# Side-chain requirements of a nanobody interface with a DUF86 protein

The target was a DUF86 domain-containing protein from Chloroflexota: MSKKSPADYLRDLLQELDDIATFTSEGKPGFFTDAKTRKAVIRSYEVIGEIAKRLPDNLRNANPQVDWRKLIGFRDFLAHHYEEVILEFIWDAVDDLPALRATITKMLDDLVVGE

The starting binder was a nanobody (VHH): QLQLVESGGGLVQAGGSLRLSCTASGRALIMGWFRQGPGKEREFVARISYLGLIMTYADSVKGRFTISRDNAKNTLYLQMNSLKSEDTAVYYCAASDLRDAEYEEDYASWGKGTRVTVSS

Residues are numbered sequentially along each chain, not by an antibody scheme. The site on the target comprised a loop (Q65, V66, D67) and neighbouring helical surfaces, which presented K70, an acidic group (D92, D95, D96) and nonpolar residues including L71, A93, P98, A99 and L100. Binder residues 49–55 ran from the acidic group to the loop, while binder R27, L29 and R99 gathered around target D95.

All structures, and all gains, losses and neutral effects, were computational estimates rather than measurements. Each step mutated the best design so far, termed the template, and was compared with it.

## The central segment

In silico, the first mutation, I54W, lowered affinity for the target sharply. Binder I54 had rested against target V66, A99 and L100, whereas the tryptophan variant could not be placed with confidence. The indole was probably too large for this nonpolar patch, and the starting design remained the template.

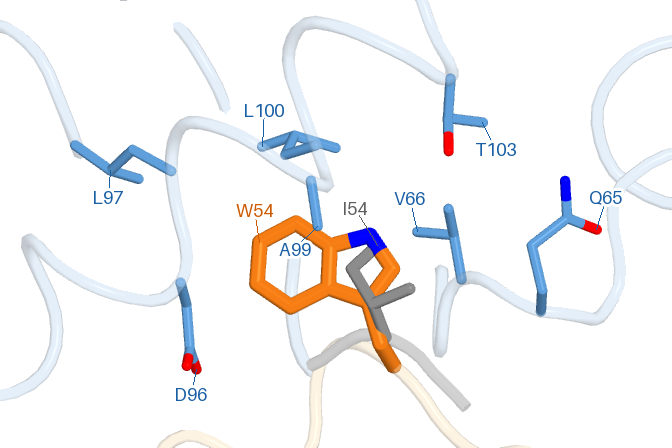
I54W beside target V66, A99 and L100, with the old side chain in gray, the new one in orange and target residues in blue. These views use one predicted model apiece and draw its polar contacts as dashes; the description keeps to bonds found in a majority of the models.

Judged against the template, the G52Q/L53I variant of step 2 had a far looser predicted hold. The backbones of binder G52 and L53 had hydrogen-bonded to target D96, and L53 had also paired with the backbone of target D67 and lain against L71, D96 and L100. No reliable complex emerged for the variant. Crowding at position 52 was plausible, but the mutations were not separated.

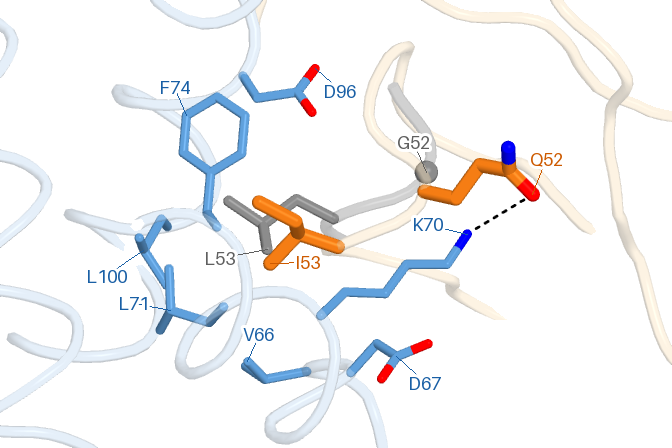
G52Q and L53I near target D67, L71, D96 and L100.

Introduced into the template in step 3, Y50K produced essentially no net change in computed binding. The lysine kept the tyrosine's packing against target D92 and its backbone hydrogen bond to D96, and added salt bridges to D92 and D95. Binder R27, however, lost its bridge to D95, so the new charge may have merely redistributed existing attractions. The mutation was not retained.

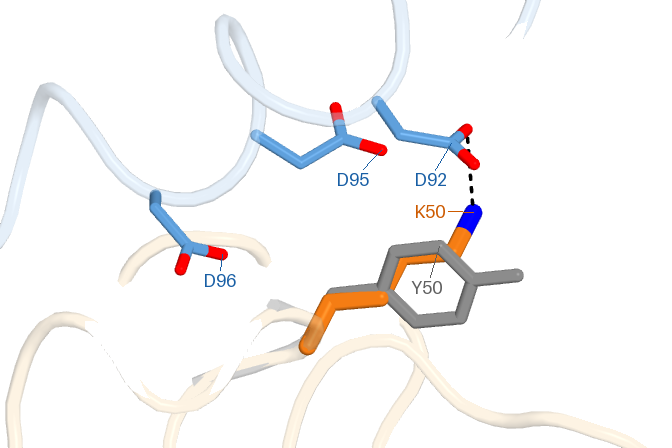
Y50K beside target D92, D95 and D96.

With L51N and M55N, in step 4, the binder was predicted to grip far worse. Binder L51 had contacted target A93 and made backbone hydrogen bonds to K70 and D96, while binder M55 had paired with the backbone of target Q65. The variant's position was uncertain. A polar amide may have suited the surface around A93 poorly, although neither mutation was tested alone.

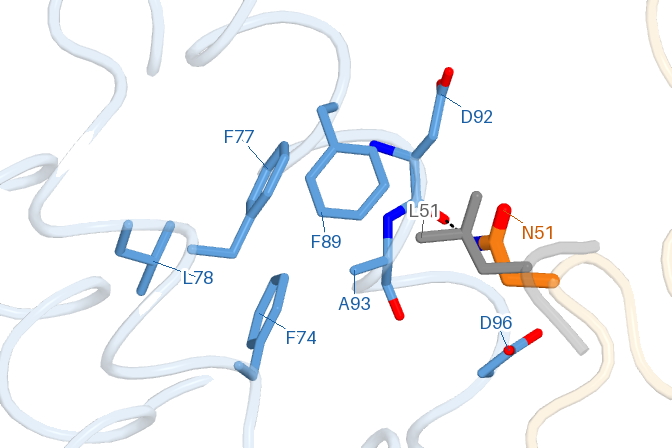
L51N among target F74, F89, A93 and D96.

Step 5, G52P, gave a binder expected to be much looser than the template. Glycine's backbone had bonded to target D96, and no dependable binding mode was found with proline. Proline lacks an amide hydrogen and restricts backbone geometry, and either property could have disrupted that bond.

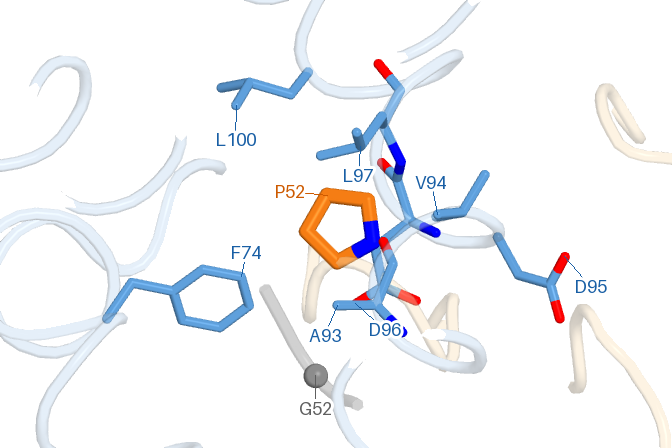
G52P laid onto the template's pose, near target A93, D96 and L100.

The prediction for step 6 was that G52Y with L53Y greatly weakened binding. The template's backbone bonds to target D67 and D96 could not be followed into the variant, whose placement was unresolved. Adjacent aromatic rings probably demanded more room than this closely fitted segment allowed.

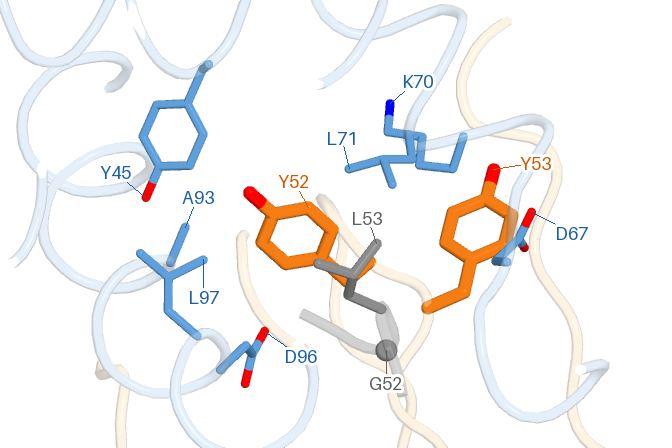
G52Y and L53Y near target D67, K70, L71 and D96.

## The acidic surface and its nonpolar neighbours

In silico, R27Y lowered affinity in step 7, still on the starting template. Binder R27 had formed salt bridges with target D92 and D95, which a neutral tyrosine cannot reproduce. With no trustworthy model of the complex, the loss of charge could not be distinguished from a poor fit of the ring.

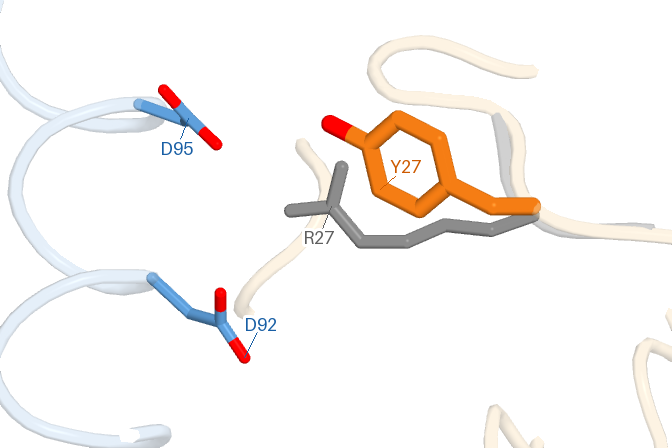
R27Y superimposed on the template's pose, beside target D92 and D95.

Relative to the template, the modelled hold of S49Y/I54T in step 8 was much looser. Binder S49 had touched and hydrogen-bonded to target D96, and binder I54 had covered target V66, A99 and L100. The variant had no well-defined orientation. Extra bulk beside D96, reduced nonpolar contact or both could have been responsible.

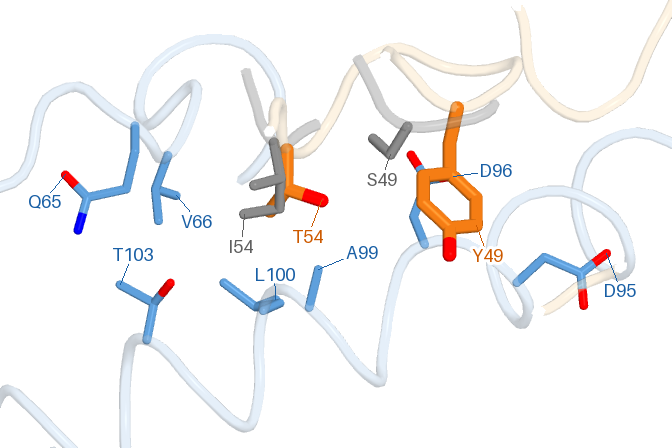
S49Y and I54T with target V66, D96, A99 and L100.

In step 9, L53V and T56A together produced a large loss in predicted binding. Binder L53 had reached target L71, D96 and L100, whereas binder T56 had only grazed target Q65. The variant could not be positioned reliably, and the old contacts did not establish which mutation mattered.

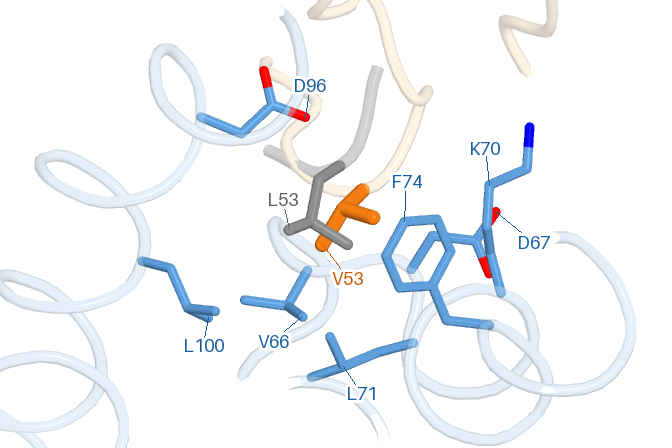
L53V among target D67, L71, D96 and L100.

With L53E alone, in step 10, the binder's computed grip was far worse. No convincing complex replaced the one in which leucine had met target L71, D96 and L100. Glutamate would bring a negative charge next to both leucines and the D96 carboxylate, suggesting costs from desolvation and repulsion.

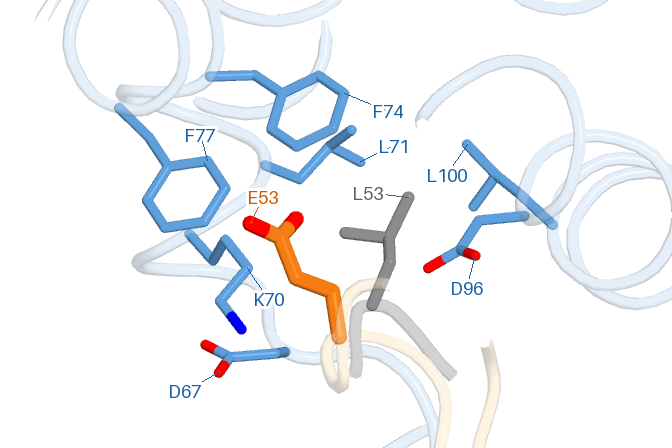
L53E laid onto the template's pose, near target L71, D96 and L100.

## The rim around target D95 and P98

Step 11 combined R27H and R99H, giving a binder predicted to be on par with the template. Binder H27 made no persistent target contact, and binder H99 kept only the packing against target P98, so the arginines' salt bridges disappeared. Binder L53 gained contact with target F74. Either those bridges contributed little overall or opposing effects cancelled, and the pair was not adopted.

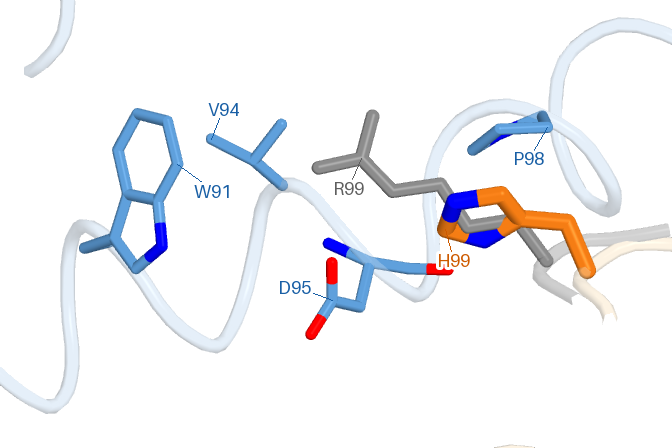
R99H near target W91, V94, D95 and P98.

In step 12, R99G was estimated to strengthen binding. Binder R99 had lain against target D95 and P98 and formed a salt bridge with D95, whereas glycine only brushed target P98 and A99. These contacts did not explain the gain, though removing a long side chain may have relieved strain in the binder's loop. The R99G variant became the template.

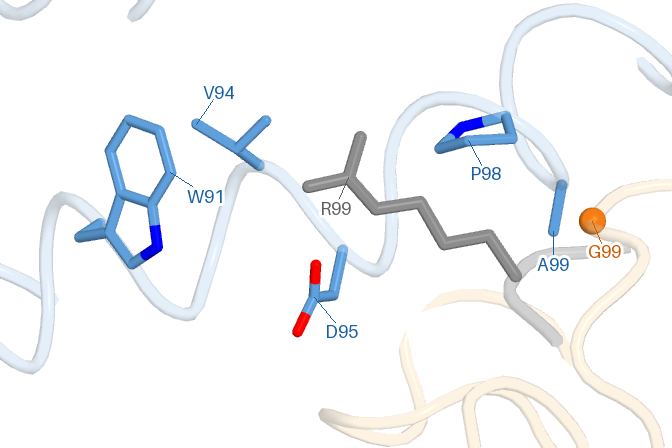
R99G beside target D95, P98 and A99.

## The target loop and adjoining helices

In silico, I54V left affinity about the same in step 13. Valine preserved isoleucine's contacts with target A99 and L100 and exchanged V66 for Q65. A slightly smaller branched hydrocarbon apparently served this patch comparably well, and the template kept I54.

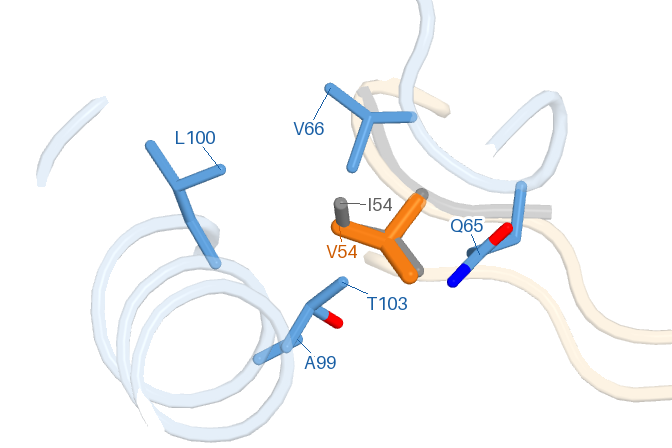
I54V with target Q65, V66, A99 and L100.

Judged against the template, the L29V/L53V variant of step 14 had a far firmer predicted hold. Binder V29 touched target D95, as leucine had. Binder V53 retained the backbone bonds to target D67 and D96 and the packing against K70 and D96, but no longer leaned on D67, L71 or L100. Binder S49 gained packing against target D96.

The shorter side chains may have let the binder seat better. However, L53V had fared very poorly alongside T56A while R99 was present, so the outcome seemed to depend on the accompanying residues, and neither valine could be credited alone. Both were carried forward with R99G.

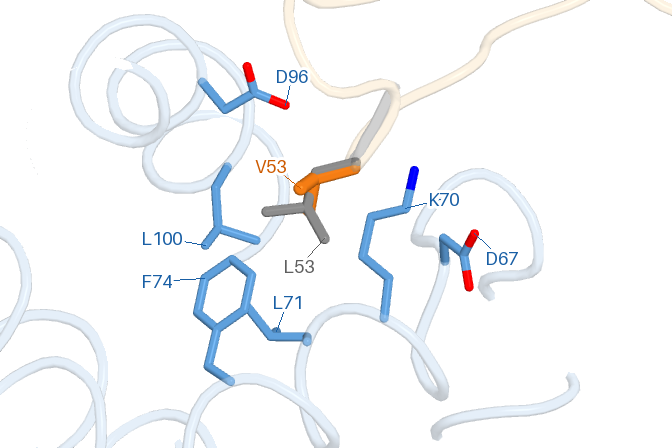
L53V beside target D67, K70, L71, D96 and L100.

Introduced in step 15, M55S and D97Q produced a gain in modelled binding. Binder S55 kept methionine's main-chain hydrogen bond with target Q65, and binder position 97 had no lasting target contact before or after. The contacts thus offered no explanation, although removing a negative charge could have eased approach to an acidic site. Both mutations entered the template.

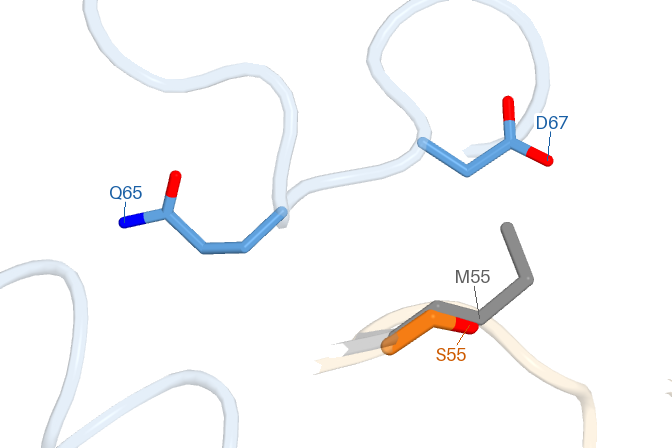
M55S beside target Q65 and D67.

With G52A and V53T, in step 16, the binder was expected to grip worse. The backbone bonds to target D67 and D96 survived. Threonine added a hydrogen bond to D96 and still touched it, but lost valine's packing against target K70 and L100, the latter present again in this template. The new bond apparently did not compensate for lost packing, an added methyl at position 52 or both, and the template was unchanged.

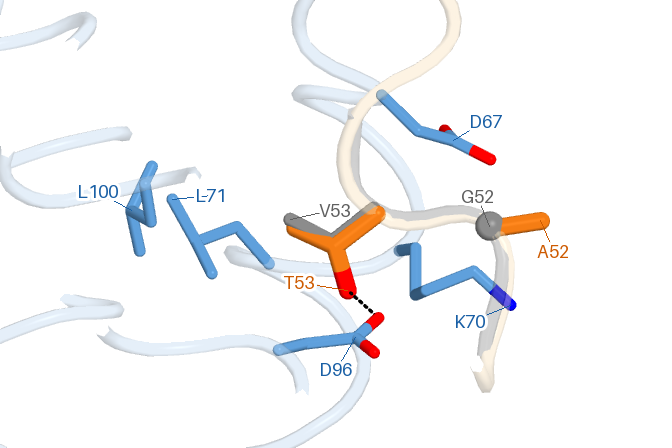
G52A and V53T near target D67, K70, D96 and L100.

Step 17, R27K with S55D, gave a binder predicted to be far looser than the template. Binder K27 touched and bridged to target D95 but lacked arginine's bridge to D92, while binder D55 kept the backbone bond to target Q65. Elsewhere, binder S49 and D100 lost their packing against target D96 and P98, respectively, and binder G99 lost a backbone bond to target A99. These scattered losses suggested a shift in seating, perhaps from lysine's shorter reach or from an aspartate near target D67. Neither mutation was kept.

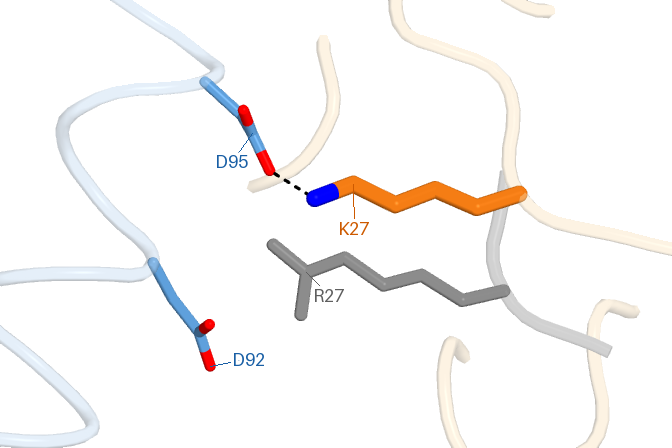
R27K beside target D92 and D95.

## The interface as a whole

The best design was that of step 15, which carried L29V, L53V, M55S, D97Q and R99G. Its interface was modelled with confidence, and its predicted binding was far better than that of the starting design.

Its sequence was: QLQLVESGGGLVQAGGSLRLSCTASGRAVIMGWFRQGPGKEREFVARISYLGVISTYADSVKGRFTISRDNAKNTLYLQMNSLKSEDTAVYYCAASQLGDAEYEEDYASWGKGTRVTVSS

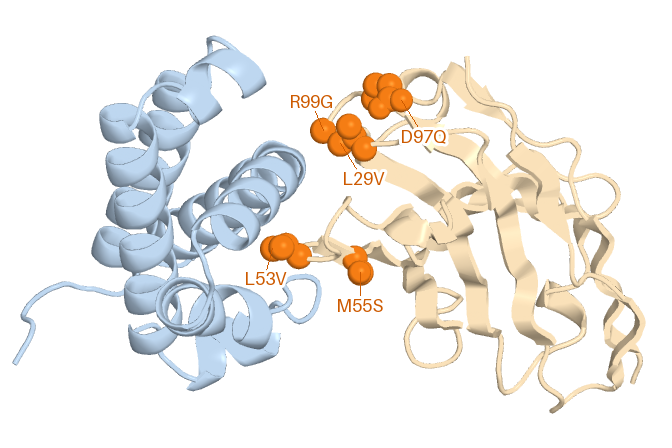
The final complex, with the target in pale blue, the binder in pale orange and side chains that differ from the start as orange spheres.

The predictions favoured an interface carried by binder residues 49–55. Target D96 was its centre, hydrogen-bonded by binder S49 and the backbone of residues 50–53, while binder residues 53 and 55 paired with the target's main chain at D67 and Q65. The preferred segment had a small serine at 49, tyrosine or lysine at 50, leucine at 51, glycine at 52, an aliphatic residue at 53 and isoleucine or valine at 54. Around it, the best combination kept arginine at 27 facing target D92 and D95, used glycine at 99, and paired V29 with V53 and S55 with Q97.

The same predictions argued against proline at binder position 52, glutamate at 53, tryptophan at 54 and tyrosine at 27. On the weaker evidence of paired mutations, they also disfavoured other replacements of G52, aromatic bulk at 49 or 53, polar residues at 51, 53 or 54, and K27 combined with D55.